# Substitutions in a nanobody designed against an ABM domain-containing protein

The target was an ABM domain-containing protein from Actinomycetes: MTAIRSHHYRVSPEKFDEFSTRRAAVIDAVRAKHPALTATRLARLEDGSYSDVWVWESAEQMGAALADLPNTPEAFAAMSMADGNVALNGTVLQER

The starting nanobody, numbered sequentially along its chain, was: QVQLVESGGGLVQPGGSLRLSCVASGFISAATSINWFRQAPGKEREFVAGVILGTGRTYYADSVKGRFTVSRDDAKNTVYLQMNSLKPEDTGVYYCKRDDLLLGYDLWGQGTQVTVSS

This is the structural model for those sequences.
Amino acid sequence: MTAIRSHHYRVSPEKFDEFSTRRAAVIDAVRAKHPALTATRLARLEDGSYSDVWVWESAEQMGAALADLPNTPEAFAAMSMADGNVALNGTVLQER
Amino acid sequence: QVQLVESGGGLVQPGGSLRLSCVASGFISAATSINWFRQAPGKEREFVAGVILGTGRTYYADSVKGRFTVSRDDAKNTVYLQMNSLKPEDTGVYYCKRDDLLLGYDLWGQGTQVTVSS
């Protein structure tokens, strides 16, 4: 079943372009080892915070990528620029 | 209950050294990083250096590479920032920040003042 990891965080407007570059590097590094990452969607919410949803082919493949995070320095470099991080895993129940 | 307490700041002459400590009590994991930031008066906080606790890998801002070293003492749950060859532009309040990529919680310490002046 398709799985997601939903992040919510804040990034200062002055730092967003650099953050966005670092985020792209994370996606590249993760996909090189974990091709089950099928999509990412970064949205700015109306309060200026961000919703960042990453979509995976399965919960098992997502779990393997999460277990590899300590070996993914790009992820730490990107998230050092963000504050108020909250992350939840989920399962896609419907797509219409 | 993760708490962060910084210490070791002070006044030092250019070229001098200081060692900052960040004591992290409470739960930490392999996906935790401890990051040092600094904030000069009138400026935004900027990243200085950090360590990934699961691997020990360290990261440095270009402005401090070769001068600053991050180390840790796991028995004391402490991360150190050794600052050598200090310059006036290193002046600011130094904060440690705990990030965790799996749990999604971050936490800031209260900060310690570093002043580099002749």

All structures and effects described here were predicted by computation, and none was checked by experiment.

## The CDR3 backbone and the neighbouring loops

The first candidate combined p.Ala30Leu in CDR1 with p.Gly104Ser in CDR3. In the starting design, which served as the baseline, Ala30 grazed the target's Pro70, and Gly104 made a main-chain hydrogen bond with Val86 on a target strand. The predicted effect was negative. No reliable binding mode emerged, so new contacts could not be read, and neither substitution could be blamed individually.

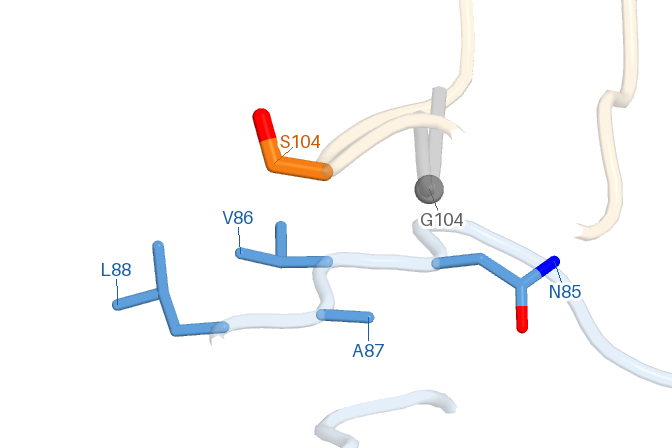
The p.Gly104Ser substitution beside target Asn85, Val86, Ala87 and Leu88, with the old side chain gray, the new one orange and target residues blue. In every panel, a dashed line is a polar contact in that particular model; the text counts only contacts that most of the models share.

Next, p.Leu102Pro replaced a CDR3 residue whose backbone bonded to target Arg5 and which rested against target Leu66. This was expected to reduce affinity, and the complex could not be modelled with confidence. Proline restricts the main chain, which may have disturbed the loop's approach to Arg5.

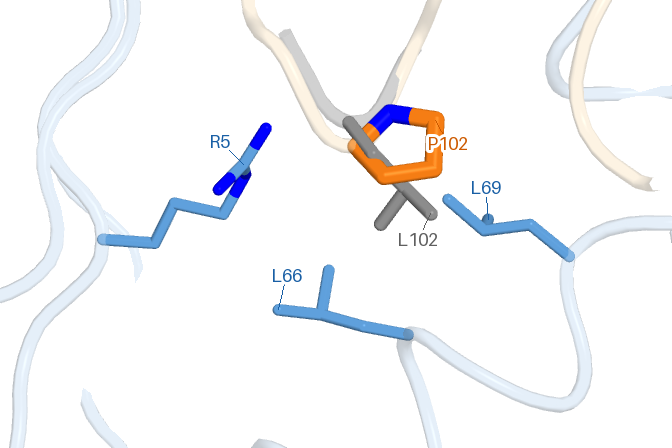
The p.Leu102Pro substitution with target Arg5, Leu66 and Leu69.

The third candidate paired p.Arg57Lys with p.Gly104Ile. Arg57, in CDR2, lay against target Pro73, while Gly104 provided the link to Val86. Together they had a negative predicted effect and left the nanobody's placement uncertain. Lysine lacks arginine's flat guanidinium surface, and isoleucine branches close to the backbone; either difference might have mattered.

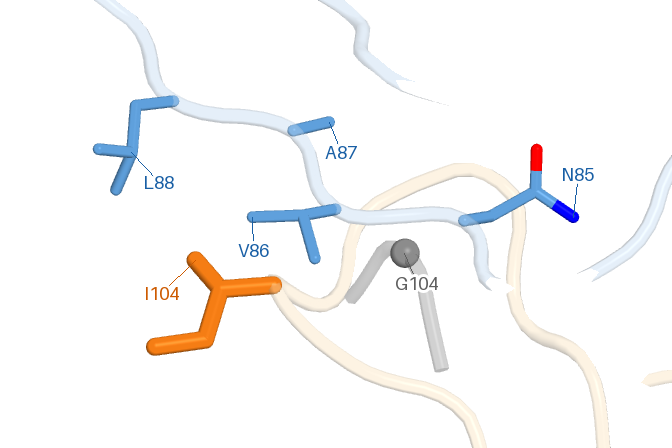
The p.Gly104Ile substitution with target Asn85, Val86, Ala87 and Leu88.

In CDR1, p.Asn35Ile altered a residue with no persistent contact with the target. Affinity was expected to fall, and no dependable complex was obtained. Interface contacts did not explain this, although the asparagine may have helped support the nanobody's own loops.

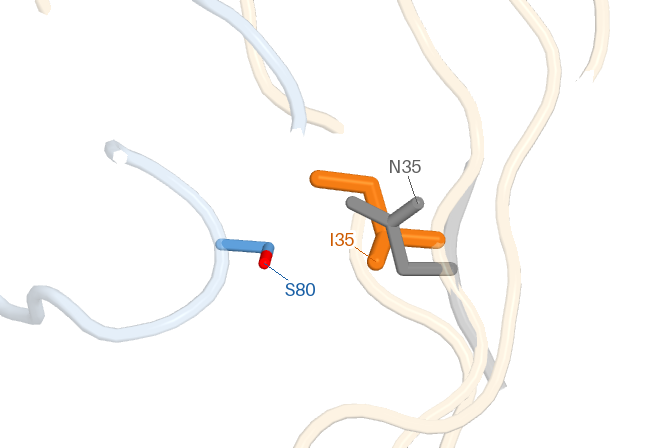
The p.Asn35Ile substitution with target Ser80.

The binder residues facing Pro73 and Val86 were changed again with p.Arg57Asn and p.Gly104Pro. The predicted effect was again negative, without a well-defined binding mode. Asparagine has less reach than arginine, and proline lacks the amide hydrogen used in strand pairing, but these possible costs could not be separated.

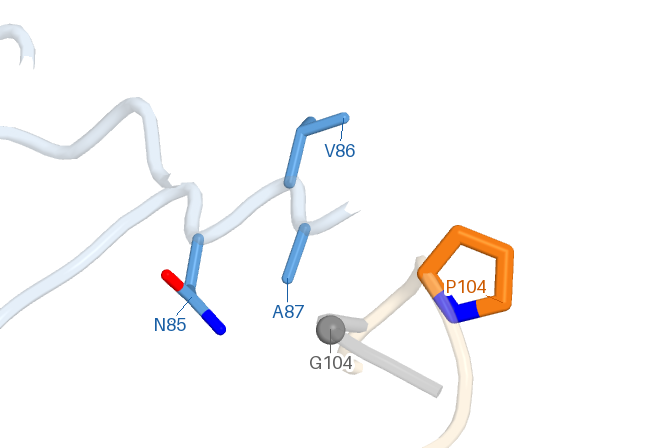
The p.Gly104Pro substitution with target Asn85, Val86 and Ala87.

With p.Leu102Glu, an acidic side chain replaced the leucine that touched target Leu66 and Arg5. The predicted effect was essentially neutral, and the baseline was retained. Glu102 kept the backbone bond to Arg5 but lost the Leu66 contact, while the binder's Asp106 gained one with target Asn85. The main chain therefore seemed more important here than the hydrophobic side chain.

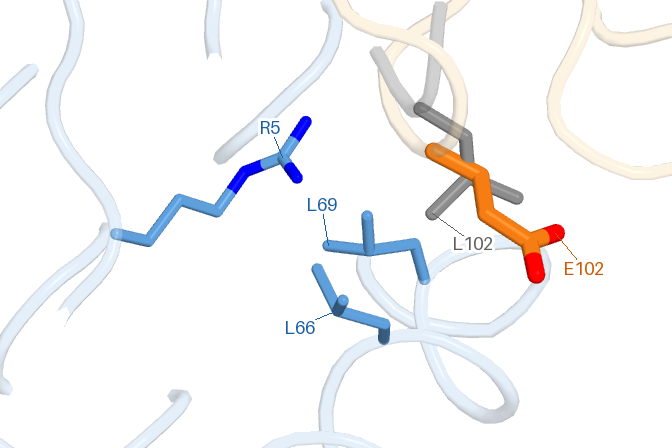
The p.Leu102Glu substitution with target Arg5, Leu66 and Leu69.

The following candidate joined p.Thr55Ile, at a CDR2 residue resting on target Pro70, to p.Leu102Pro, at the link to Arg5. The pair was expected to reduce affinity and gave no trustworthy model of the complex. Because the proline had already been unfavourable alone, little could be learned about Ile55.

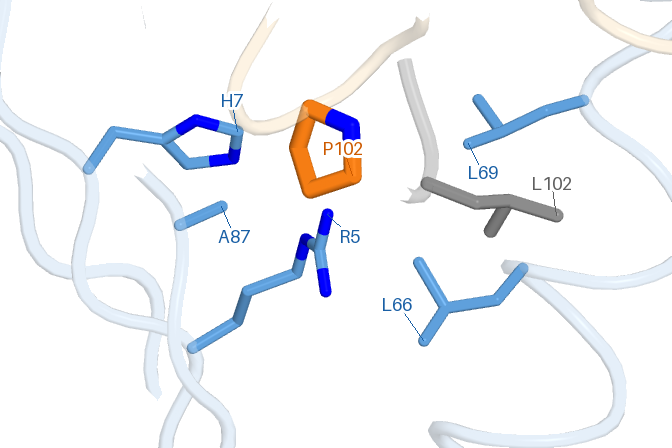
The p.Leu102Pro substitution, laid onto the earlier design's pose, with target Arg5, His7, Leu66, Leu69 and Ala87.

## The surface around target Phe76 and Met79

The substitution p.Ile52Leu exchanged the CDR2 residue lying against target Phe76 for its isomer. Its predicted effect was negative, and the binding orientation became uncertain. Since size and hydrophobicity were preserved, the shape of isoleucine probably mattered, either against the aromatic ring or within the loop.

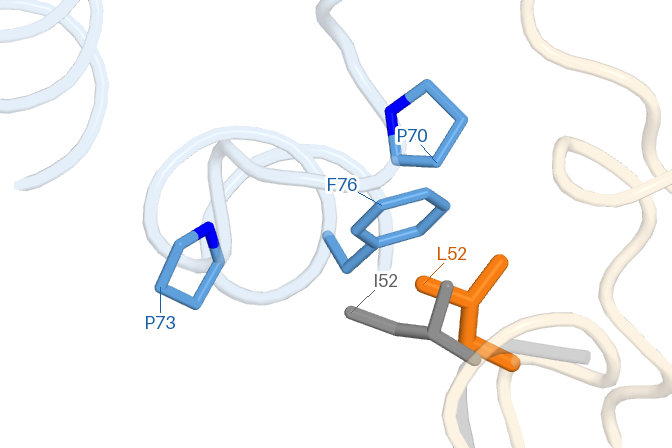
The p.Ile52Leu substitution with target Pro70, Pro73 and Phe76.

Both p.Leu101Tyr and p.Tyr105Arg fell in CDR3. Leu101 nestled among target Leu69, Phe76 and Met79 and bonded to Arg5 through its backbone, whereas Tyr105 only brushed target Asn85. The candidate was expected to reduce affinity and could not be placed reliably. Tyrosine may have fitted the nonpolar site poorly, though the added charge at 105 could also have contributed.

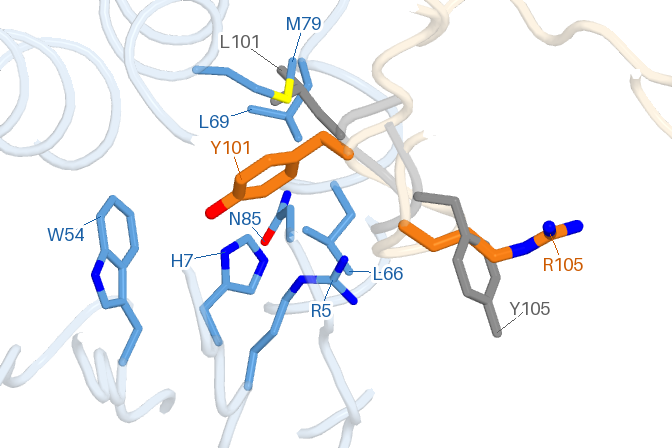
The p.Leu101Tyr and p.Tyr105Arg substitutions with target Arg5, His7, Trp54, Leu66, Leu69, Met79 and Asn85.

Another candidate carried p.Ile52Trp and p.Leu101Gln, replacing two residues that both touched target Phe76. A negative effect was predicted, with no convincing complex. Tryptophan added considerable bulk and glutamine brought a polar amide to a hydrophobic patch, so either could have spoiled the fit.

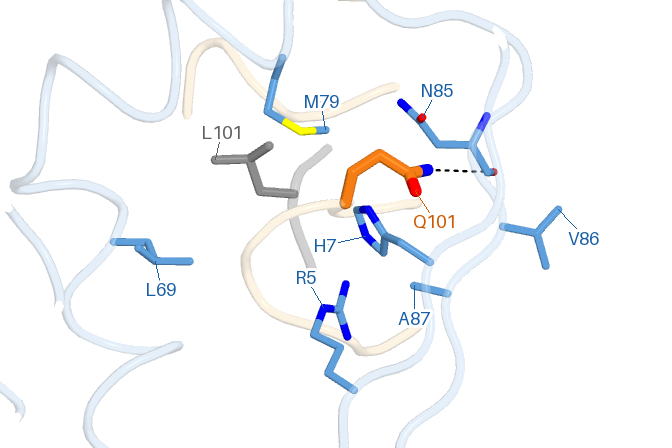
The p.Leu101Gln substitution with target Arg5, His7, Leu69, Met79, Asn85, Val86 and Ala87.

Charge was reversed by p.Asp106Arg, at a CDR3 residue that lay against target Asp83 and hydrogen-bonded to the backbone of Gly84. This was expected to reduce affinity, and the model settled on no clear arrangement. Although arginine might seem a natural partner for Asp83, the short carboxylate was probably better suited to the backbone of this target loop.

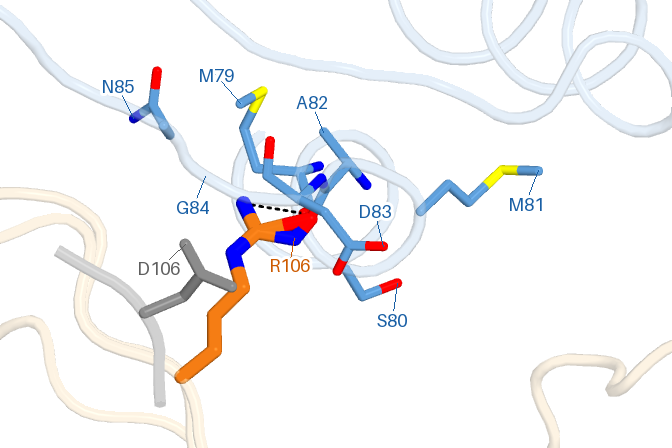
The p.Asp106Arg substitution with the target stretch from Met79 to Asn85.

In p.Ala31Leu, a small CDR1 residue that lightly touched target Pro70 and Phe76 was enlarged. The predicted effect was negative, and the interface was no longer well defined. There may have been too little room for leucine, despite the nonpolar surroundings.

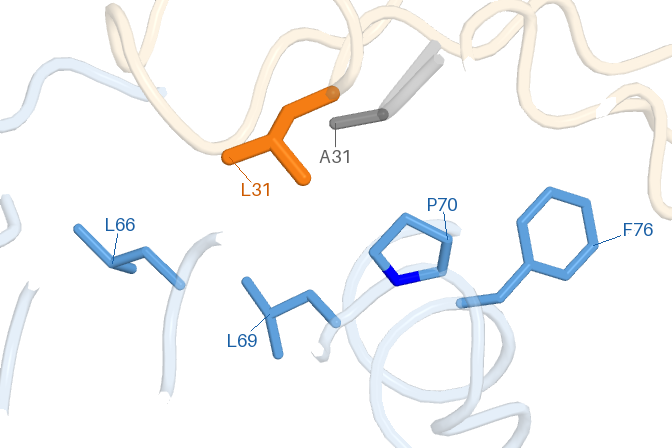
The p.Ala31Leu substitution with target Leu66, Leu69, Pro70 and Phe76.

## CDR3 along the target's strands

The substitution p.Leu102Val shortened the residue that met target Leu66 and Arg5. Expected affinity was about unchanged, so the starting design remained the baseline. Like glutamate, valine preserved the backbone bond to Arg5 and gave up Leu66, again suggesting that this hydrophobic contact was dispensable.

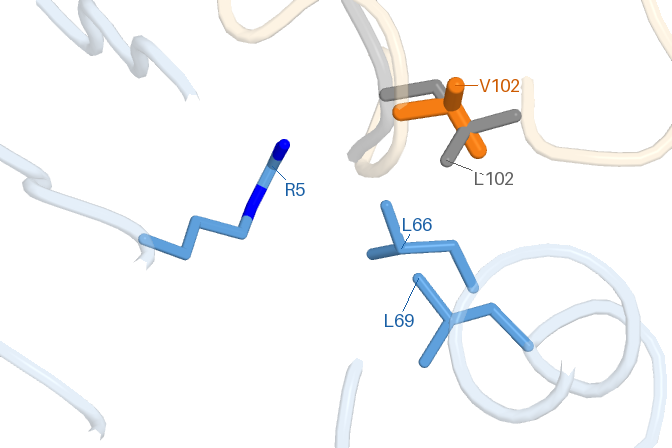
The p.Leu102Val substitution with target Arg5, Leu66 and Leu69.

An aromatic ring was then introduced by p.Gly104Phe, where glycine had offered only its main-chain bond to target Val86. This was expected to enhance affinity greatly, and the candidate became the baseline. Phe104 kept that bond and settled against target His7, Tyr9, Met79, Asn85, Val86 and Ala87. The binder's Lys97 gained hydrogen bonds to the backbone of target Met79 and Ser80, while its Thr55 and Tyr59 drew back from Pro70 and Pro73, respectively.

The ring probably filled a hollow between the target's strands and helix that glycine had left empty. Serine, isoleucine and proline may have lacked the reach or shape to do so, although each had been tried only alongside another substitution.

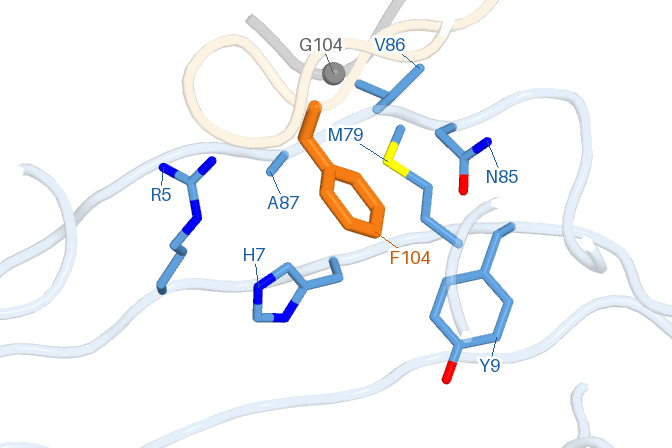
The p.Gly104Phe substitution with target Arg5, His7, Tyr9, Met79, Asn85, Val86 and Ala87.

## The rim of the interface

On the new baseline, p.Thr32Val in CDR1 was combined with p.Tyr105Phe in CDR3. Thr32 had skimmed target Phe76, and Tyr105 had skimmed Met79 and Asn85. The predicted effect was positive, and both were carried forward. The new side chains made the same faint contacts, while the binder's Ala31 now rested on target Pro70. Each substitution removed a hydroxyl, which may have eased burial or adjusted the loops, but the contacts did not show which was responsible.

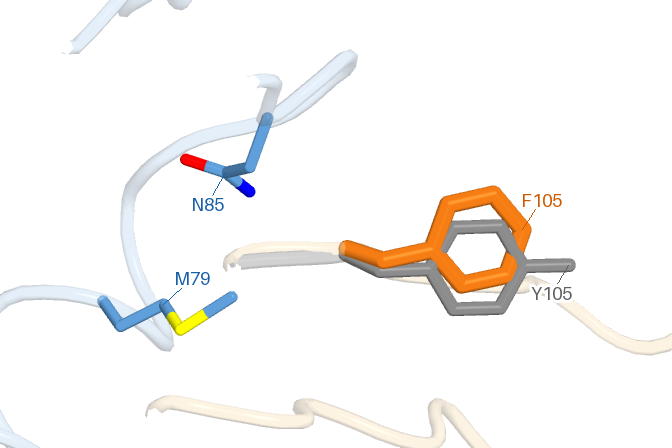
The p.Tyr105Phe substitution with target Met79 and Asn85.

In CDR2, p.Tyr59Phe removed the hydroxyl from a ring that now made only glancing contact with target Pro73. Relative to the updated baseline, it was expected to enhance affinity, and it was retained. Phe59 lay more firmly against Pro73, plausibly because the less polar ring could approach the proline more closely.

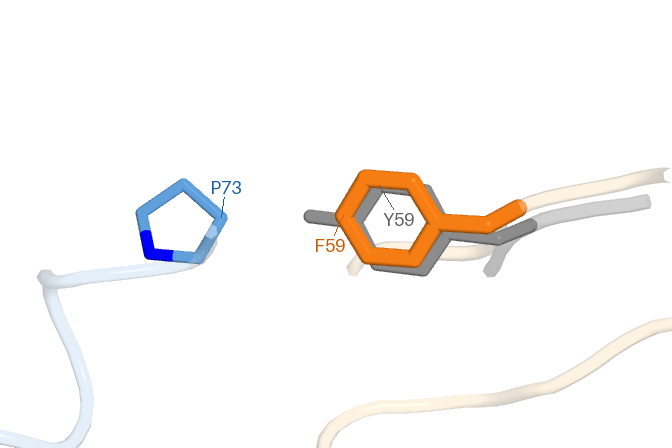
The p.Tyr59Phe substitution with target Pro73.

## The interface as a whole

The best design carried p.Thr32Val, p.Tyr59Phe, p.Gly104Phe and p.Tyr105Phe. Its predicted affinity was far above that of the starting nanobody, although confidence in the modelled interface was only moderate.

Its sequence was: QVQLVESGGGLVQPGGSLRLSCVASGFISAAVSINWFRQAPGKEREFVAGVILGTGRTFYADSVKGRFTVSRDDAKNTVYLQMNSLKPEDTGVYYCKRDDLLLFFDLWGQGTQVTVSS

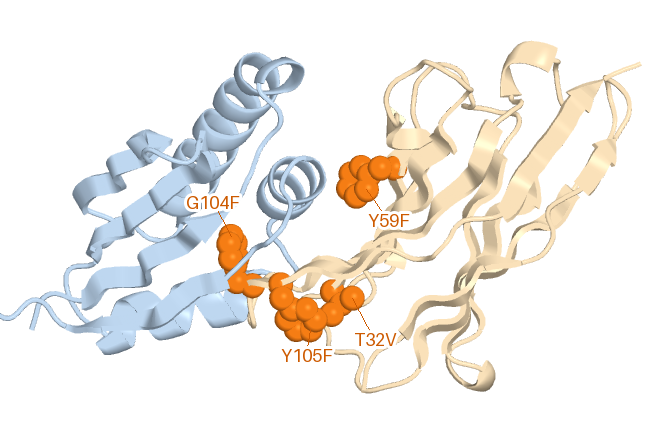
The final complex, with the target pale blue, the binder pale orange and side chains that differ from the start shown as orange spheres.

Above all, the predictions favoured phenylalanine at binder position 104, against target His7, Tyr9 and Met79, with main-chain bonding to Val86. They also favoured keeping binder Leu101 and Ile52 against the Phe76 patch, a small residue at 31 beside target Pro70, and phenylalanine at 59 against target Pro73. Val32 and Phe105 were supported only as a pair. Polar anchoring came from binder Lys97, which bonded to the target backbone and formed a salt bridge with Asp83, and from Asp106, which bonded to Gly84 and Asn85 despite the like charge of nearby Asp83.

Position 102 accepted leucine, valine or glutamate, each preserving the backbone bond to target Arg5. The predictions argued against proline there, and against leucine at 31 or 52, isoleucine at 35 and arginine at 106. Replacements of binder Arg57 and Leu101 were unfavourable too, though only ever examined in combination. Overall, the models favoured an aromatic anchor and closely fitted nonpolar side chains, with the hydrogen bonds of CDR3 left intact.